Shaping a minibinder for an archaeal RNase III domain

The target is an RNase III domain-containing protein from Archaea, and the sequence here may be just one domain of it.

Target sequence: MVEIGGYPFNKPELLKQALTTRDYSKQAKDKGEDNVHHQLPMRTLGDKVLSTLLAEHFYRPDISQKELKDLMVPIERRSGLCILAKYLDFTERMFTSDDEKENDKHKGDRVQAETSEAIIAAVLLDSDYYTCSDVVLGWLRKTGQLPRKPILPQNQITPR

Starting design, a 64-residue minibinder: QIREEGREEYLRALYEFLKRMAEEGDMTEIDRAFFVEKMQEIIERSKDPELREEAAALLEEVLQ

Modelled complex:
């Protein structure tokens, strides 16, 4: 029922955690709500799984490490993650502290990019690597961030 | 192979996330089931003997 980017979560609490800032969790704890999970632990996981699925997507047997990095970096860097964040459109769904809301801190590029990473981790945790890869690659196709795959000939063998 | 190296990095990150989850909070029966499932995935898919041993040890500790 709860979804983002067309992905329906089996465990909505994972998406809630990905959308919850550390400052929100701290504010909730100060009000007596312990165990409000926040996105920070999910950011590293999201970063690593994104790198993995991109490397797998772009890989070919003779690709150099430099070529592979050149394809991945534009997507993984802050500006690339902000493009994904705009597509996912989660800003009004975030759990943010009163201070963050008043000062629009959650709308900043860093928070938007890091929240995108946390959401990727939430999809992984809610599913598996292969589902997560398909979902995320689908998002990146819709944002135009994936280079178009070359049209392969129907046969790999070309007559001379 | 780059794909194998990348896979080990995310599996290590998944382990660290699960370890933190076990250390920080009271896990419900549903949370415990997810912990077990994801930890078993790490053990089955990782080719890093150190990570497999760490994951197996933590899984055993949680299942006690």

The site is largely helical, with hydrophobic target residues such as P41, M42, L45, V49, L124 and L125 among charged ones such as K11, K48 and E56. The starting binder lays its first helix across this surface, while its second helix reaches the backbone of target L125 and S127.

All structures and binding outcomes here are computed predictions, not measurements. Each design is made from, and compared with, the current lead, initially the starting design. Substitutions always refer to the binder.

What does L14I do in the binder's first helix?

Result: The design underperforms in silico by a wide margin. Binder L14 rests against target L45, whereas the isoleucine version yields no reliable bound structure. Isoleucine branches close to the backbone, which may suit this helix or its packing poorly despite the equal size.

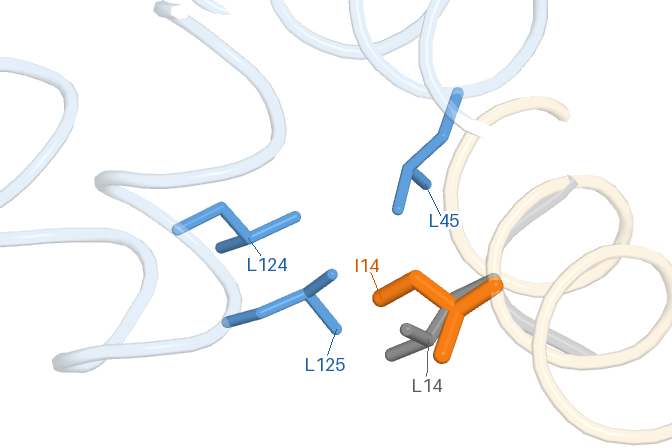
The L14I site with target L45, L124 and L125; in close-ups the old side chain is gray, the new one orange and target residues blue. Throughout, dashed lines are the polar contacts of just the one model drawn; only those that persist from model to model count as bonds in the text.

What happens when I2N accompanies L14I?

Result: This pair also falls far short in silico. In the current lead, binder I2 touches target Q65 and L68 and binder L14 touches target L45, but the variant cannot be placed with confidence. L14I alone has a similar effect, so the influence of the polar asparagine is unknown.

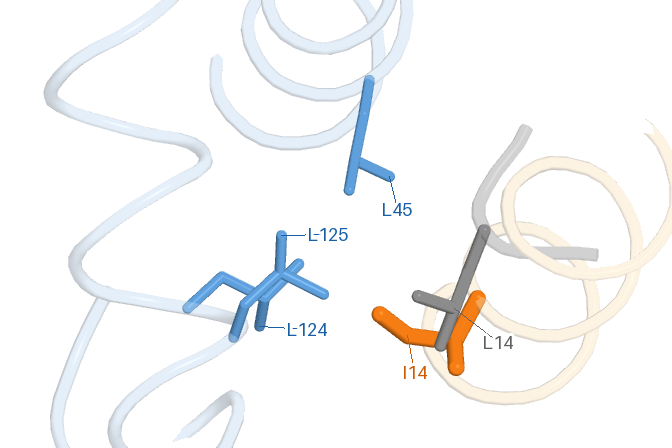
L14I beside target L45, L124 and L125.

How does F17L, farther along the first helix, fare?

Result: It underperforms the current lead in silico. Binder F17 spans target P41, M42, L45 and L125, while leucine reaches only P41 and L125. The broad ring probably covers this hydrophobic patch more fully.

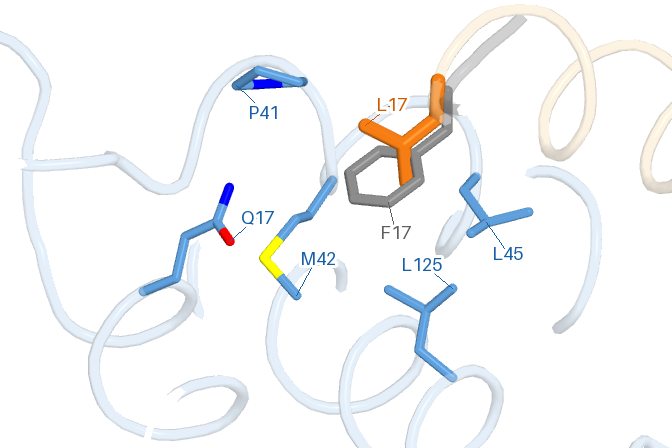
F17L with target P41, M42, L45 and L125.

What is the effect of R20Q in the same helix?

Result: The computed standing is about the same, and the substitution is not kept. Glutamine leans on target P41 as arginine does, suggesting that the contact needs no positive charge. Binder I2 also picks up target K69.

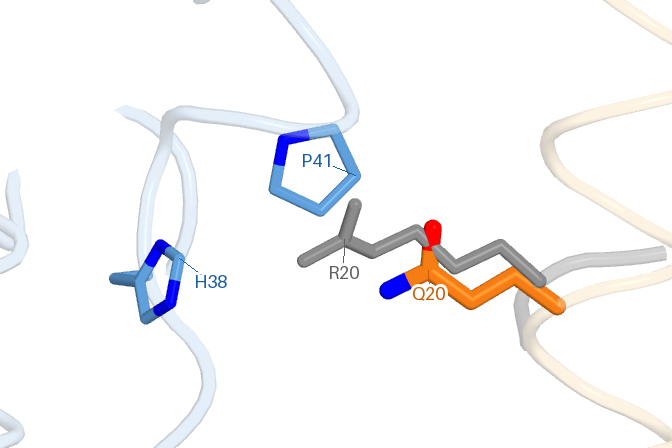
R20Q near target H38 and P41.

What comes of Q1M at the binder's N-terminus?

Result: The design draws level in silico, and the current lead stays. Binder Q1 has no lasting contact with the target, while methionine settles against target Y59. A hydrophobic touch from a loose chain end apparently adds little.

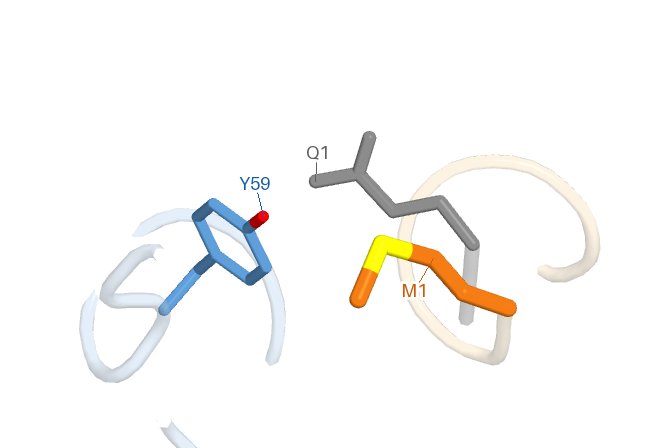
Q1M near target Y59, with the old binder laid onto the new pose.

How do E9D and K38I act together?

Result: They underperform heavily in silico, leaving no dependable pose. Before the change, binder E9 in the first helix grazes target K48, and binder K38 in the second lies against target L125 and hydrogen-bonds to the backbone of L125 and S127. Isoleucine's side chain cannot make those bonds, a plausible cause, but aspartate is shorter and less suited to helices than glutamate and may contribute.

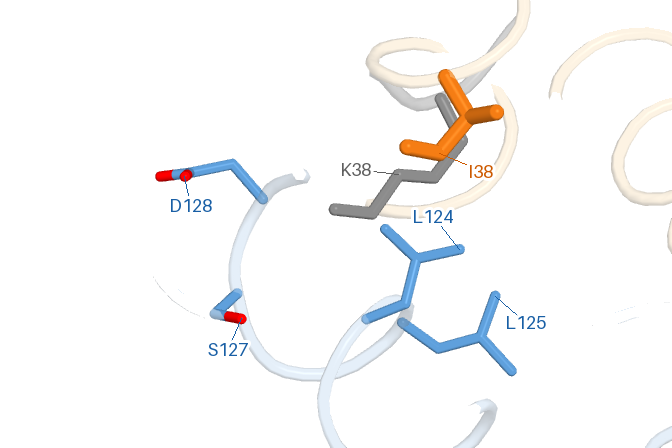
K38I with target L124, L125, S127 and D128, the variant laid onto the earlier design's pose.

What follows from pairing T28S with F34L?

Result: The design far outperforms in silico and becomes the current lead, with both substitutions carried forward. Binder position 28, in a loop, makes no consistent target contact as either residue. In the second helix, F34 only brushes target K11, whereas L34 meets target L125, and binder K38 gains a hydrogen bond to the backbone of target L124. Leucine may let this helix seat better, though neither substitution is tested alone.

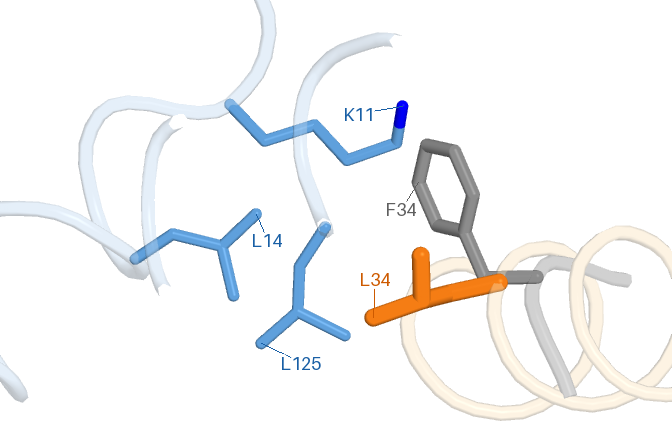
F34L among target K11, L14 and L125.

How does F17L behave in this new background?

Result: In silico, it underperforms. Leucine holds target P41 and M42 but gives up L45 and L125, and binder D26 gains a hydrogen bond to target N35. Different contacts survive this time, yet leucine again seems too small for the whole patch.

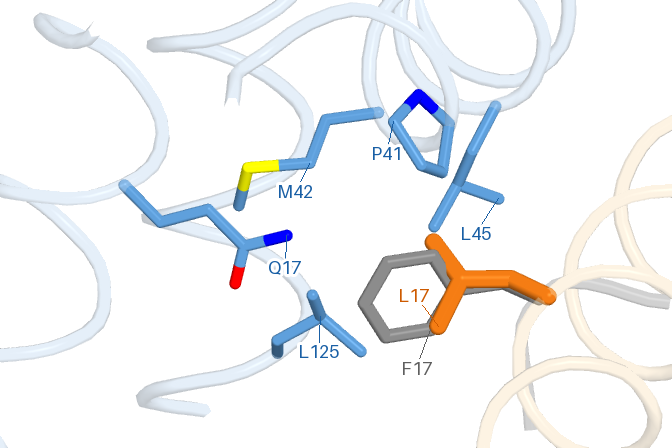
F17L against target P41, M42, L45 and L125.

What does E37Q do in the second helix?

Result: The predicted outcome is essentially unchanged, so E37 stays. Binder E37 has no persistent target partner, and glutamine only skims target S127. Removing the charge appears to matter little at this edge of the interface.

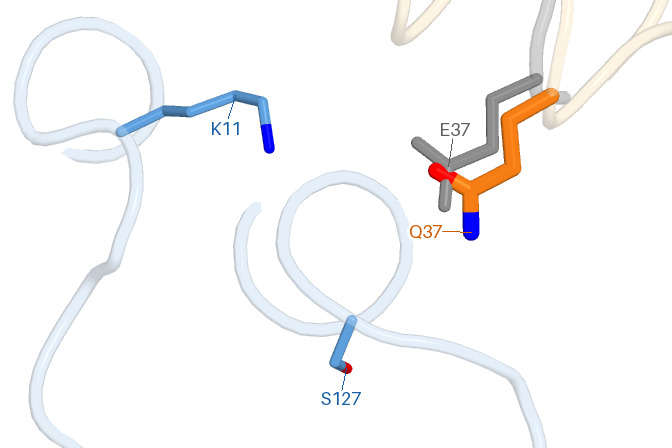
E37Q near target K11 and S127.

How does the combination of F17I and I30M compare?

Result: It underperforms the current lead in silico. Binder I17 retains only target L45 from the phenylalanine's patch, while position 30, in the second helix, touches target K11 as either residue. Lost coverage at 17 is the likelier cause, in line with F17L, but the effects are not separated.

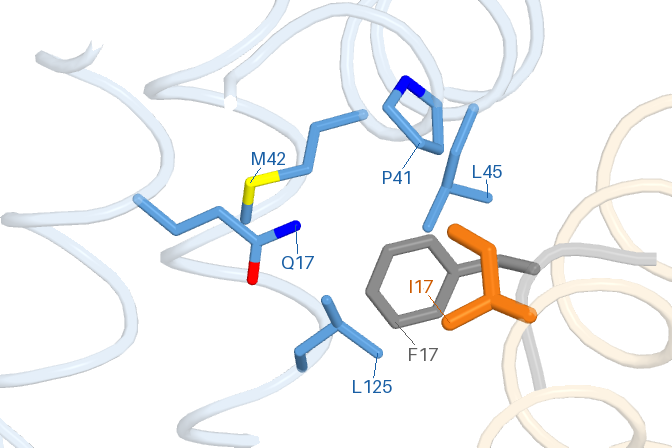
F17I with target P41, M42, L45 and L125.

What happens with I30F?

Result: This design outperforms in silico and takes over as the current lead. Binder I30 reaches only target K11, whereas phenylalanine extends over target K11, E13 and L14. The ring probably benefits from covering the leucine and the carbon stems of the charged residues. Binder D31 now contacts and hydrogen-bonds to target H37, and binder E37 forms a salt bridge with target K11, although the bridge from binder E9 to target K48 is lost.

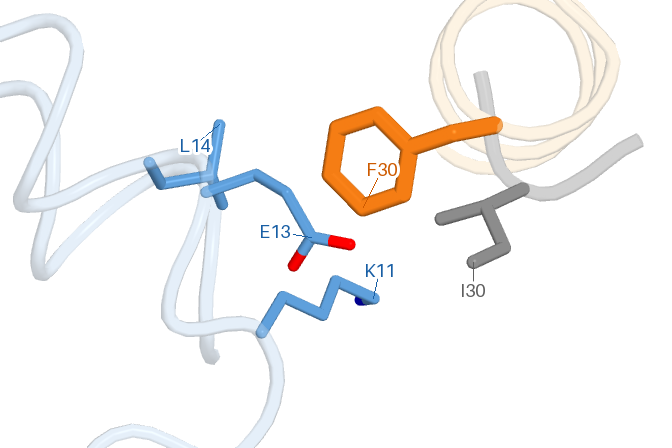
I30F beside target K11, E13 and L14.

What do F30E and K38R do as a pair?

Result: The design underperforms sharply in silico. Binder E30 gives up the ring's packing and puts a negative charge near target E13, which probably repels it. Binder R38 hydrogen-bonds to the backbone of target L124 and S127 but no longer rests on L125. The links from binder D31 and E37 vanish, while binder A13 and E24 gain target T44 and H37, respectively. Either substitution could contribute to the drop.

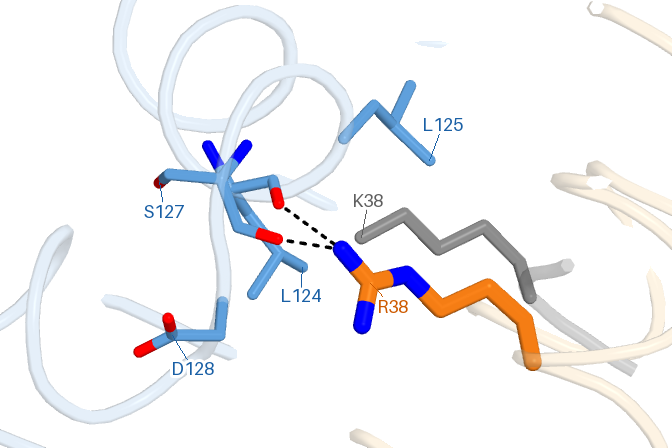
K38R with target L124, L125, S127 and D128.

How does Y10V in the first helix turn out?

Result: It outperforms in silico and is adopted as the current lead. Binder Y10 contacts target K48, V49, T52, L124 and Y129, and valine keeps all but K48. The compact hydrophobic side chain may let the helix settle differently: binder I2 gains contact with target E56, and binder R3 adds a salt bridge and a backbone hydrogen bond to it. Meanwhile, binder L14 and R20 come away from target L45 and P41.

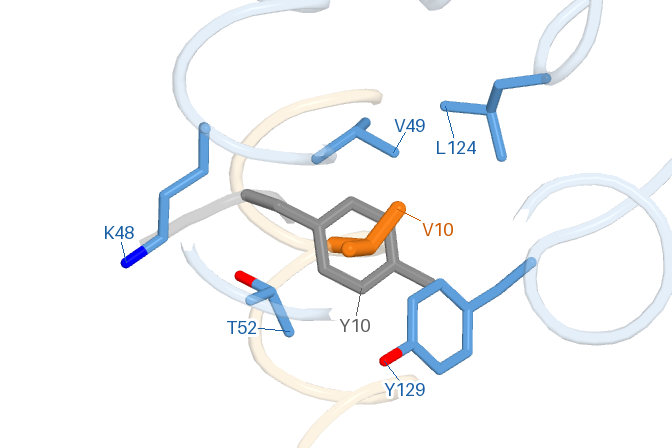
Y10V among target K48, V49, T52, L124 and Y129.

What is the effect of I2V together with F30V?

Result: The pair underperforms in silico. Binder I2 lies against target E56 and Y59, and binder F30 against target K11, E13 and L14, but neither valine keeps a stable contact. Binder R3 also loses links to target E56, Y130 and D134, while binder R7 gains E56 and Y130. Both valines look too short, though their shares of the loss are unknown.

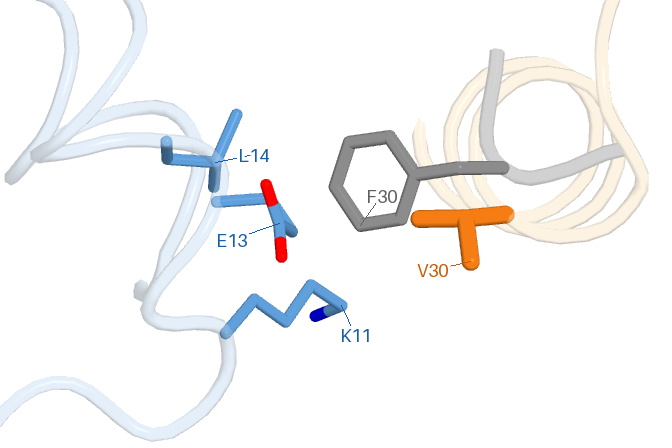
F30V near target K11, E13 and L14.

What does R3Q change near the start of the first helix?

Result: The design holds even in silico and is not adopted. Binder R3 makes salt bridges with target E56 and D134, has a backbone hydrogen bond to E56 and touches Y130, while glutamine merely rests on E56. Binder R7 picks up a salt bridge to target E56 and a hydrogen bond to Y130, which may compensate.

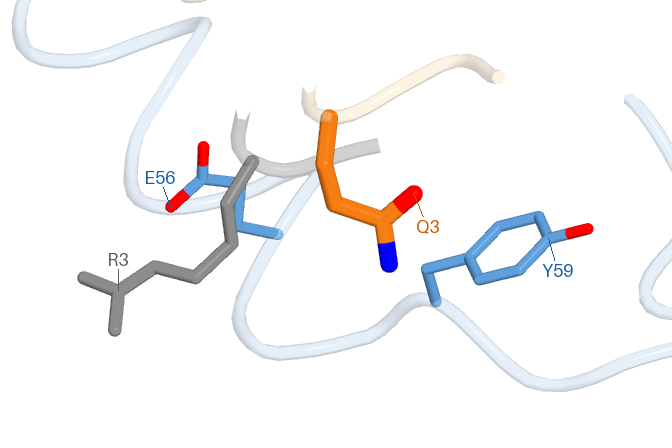
R3Q with target E56 and Y59, the old binder laid onto the new pose.

How do V10D and F30E fare together?

Result: They underperform by a large margin in silico, and no credible complex emerges. Aspartate brings charge to binder V10's largely hydrophobic seat on target V49, T52, L124 and Y129. Glutamate replaces the ring that covers target K11, E13 and L14. Both look unfavorable chemically, but neither is isolated.

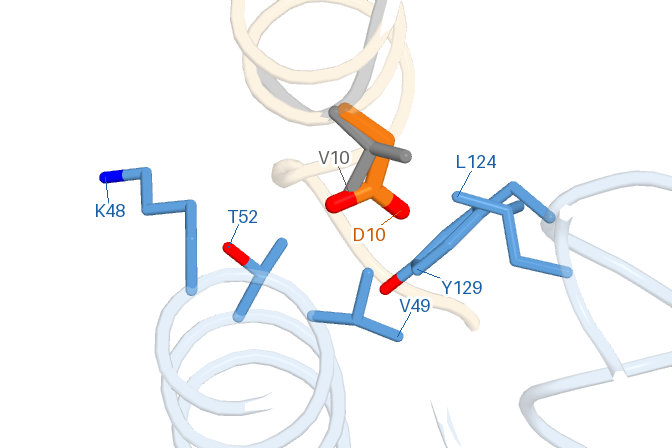
V10D with target K48, V49, T52, L124 and Y129, the variant laid onto the earlier design's pose.

What does F17L do now that V10 and F30 are in place?

Result: The substitution underperforms in silico here too. Leucine keeps target L45 but loses P41, M42 and L125. Farther off, binder R3 lets go of target Y130 and D134, and binder E9 of target T52, hinting that the ring helps position the whole helix.

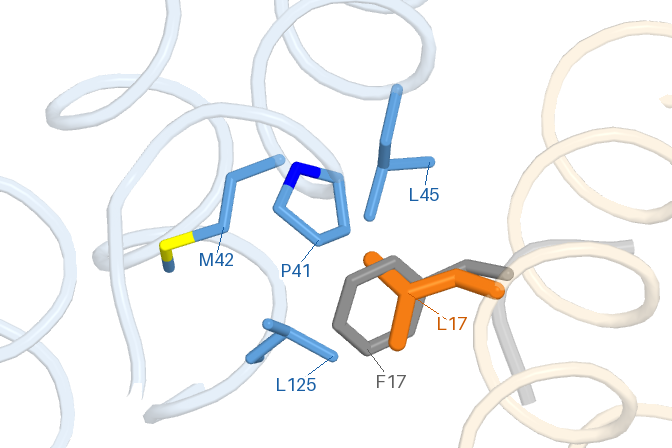
F17L facing target P41, M42, L45 and L125.

What comes of combining E4A and V10A in the first helix?

Result: In silico, the design underperforms the current lead. Binder E4 only grazes target Y130, and A4 has no regular partner. Binder A10 keeps target T52 but loses V49, L124 and Y129, and binder I2, R3 and E9 shed contacts while R7 gains a bridge to target E56. Alanine probably underfills the space at 10, although E4A may play a part.

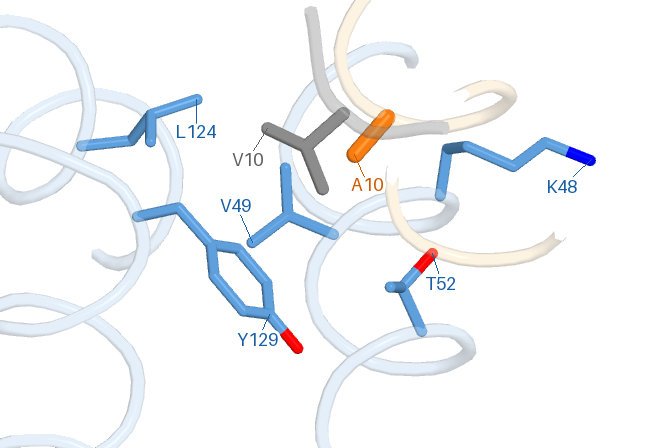
V10A among target K48, V49, T52, L124 and Y129.

How does R3N compare?

Result: It is on a par in silico, and R3 is retained. Asparagine touches target E56 but lacks the arginine's salt bridges, backbone hydrogen bond and contact with target Y130. As with R3Q, binder R7 bridges to target E56, so the neighboring arginine may be standing in.

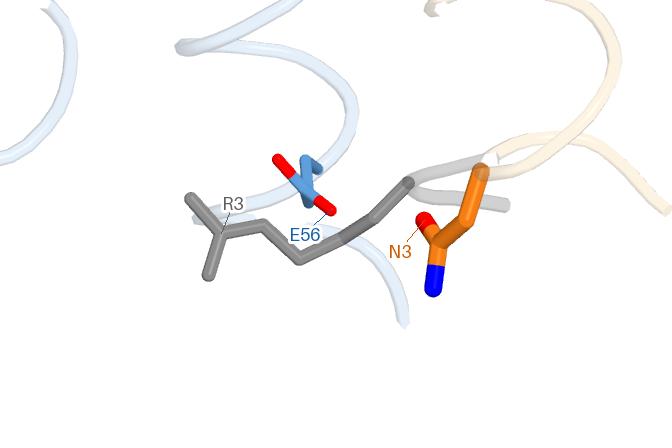
R3N near target E56, with the old binder laid onto the new pose.

The best design overall carries Y10V, T28S, I30F and F34L. It far outperforms the starting design in silico, and its interface is predicted with confidence.

Final design: QIREEGREEVLRALYEFLKRMAEEGDMSEFDRALFVEKMQEIIERSKDPELREEAAALLEEVLQ

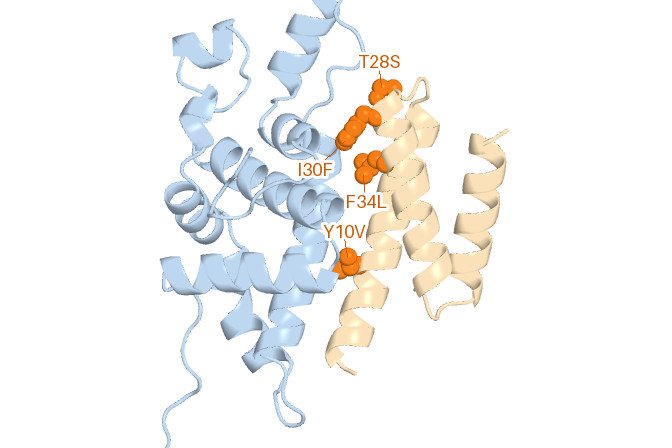
The whole final complex, with the target pale blue, the binder pale orange and side chains that differ from the start as orange spheres.

What does this target want from a binder? The predictions favor hydrophobic side chains sized to their patches. Phenylalanine at binder 17 covers target P41, M42, L45 and L125, and phenylalanine at 30 covers target K11, E13 and L14. At 10, valine is preferred to tyrosine against target V49, T52, L124 and Y129. S28 and L34 are favored as a pair, although neither is a steady contact in the final model.

Polar contacts surround these anchors. Binder K38 hydrogen-bonds to the backbone of target L125 and S127 and seems worth keeping, though it is never changed alone. Binder E9 pairs with target K48 and T52, D31 with H37, and E37 with K11. Binder R3 bridges to target E56 and D134, yet glutamine or asparagine does about as well with R7 nearby. The substitutions tried at binder 1, 20 and 37 make little computed difference in their backgrounds.

The predictions argue most directly against isoleucine at binder 14 and leucine at 17. On the less certain evidence of paired substitutions, they also disfavor acidic residues at 10 and 30, alanine at 10, isoleucine at 17, valines at 2 and 30, and replacing K38.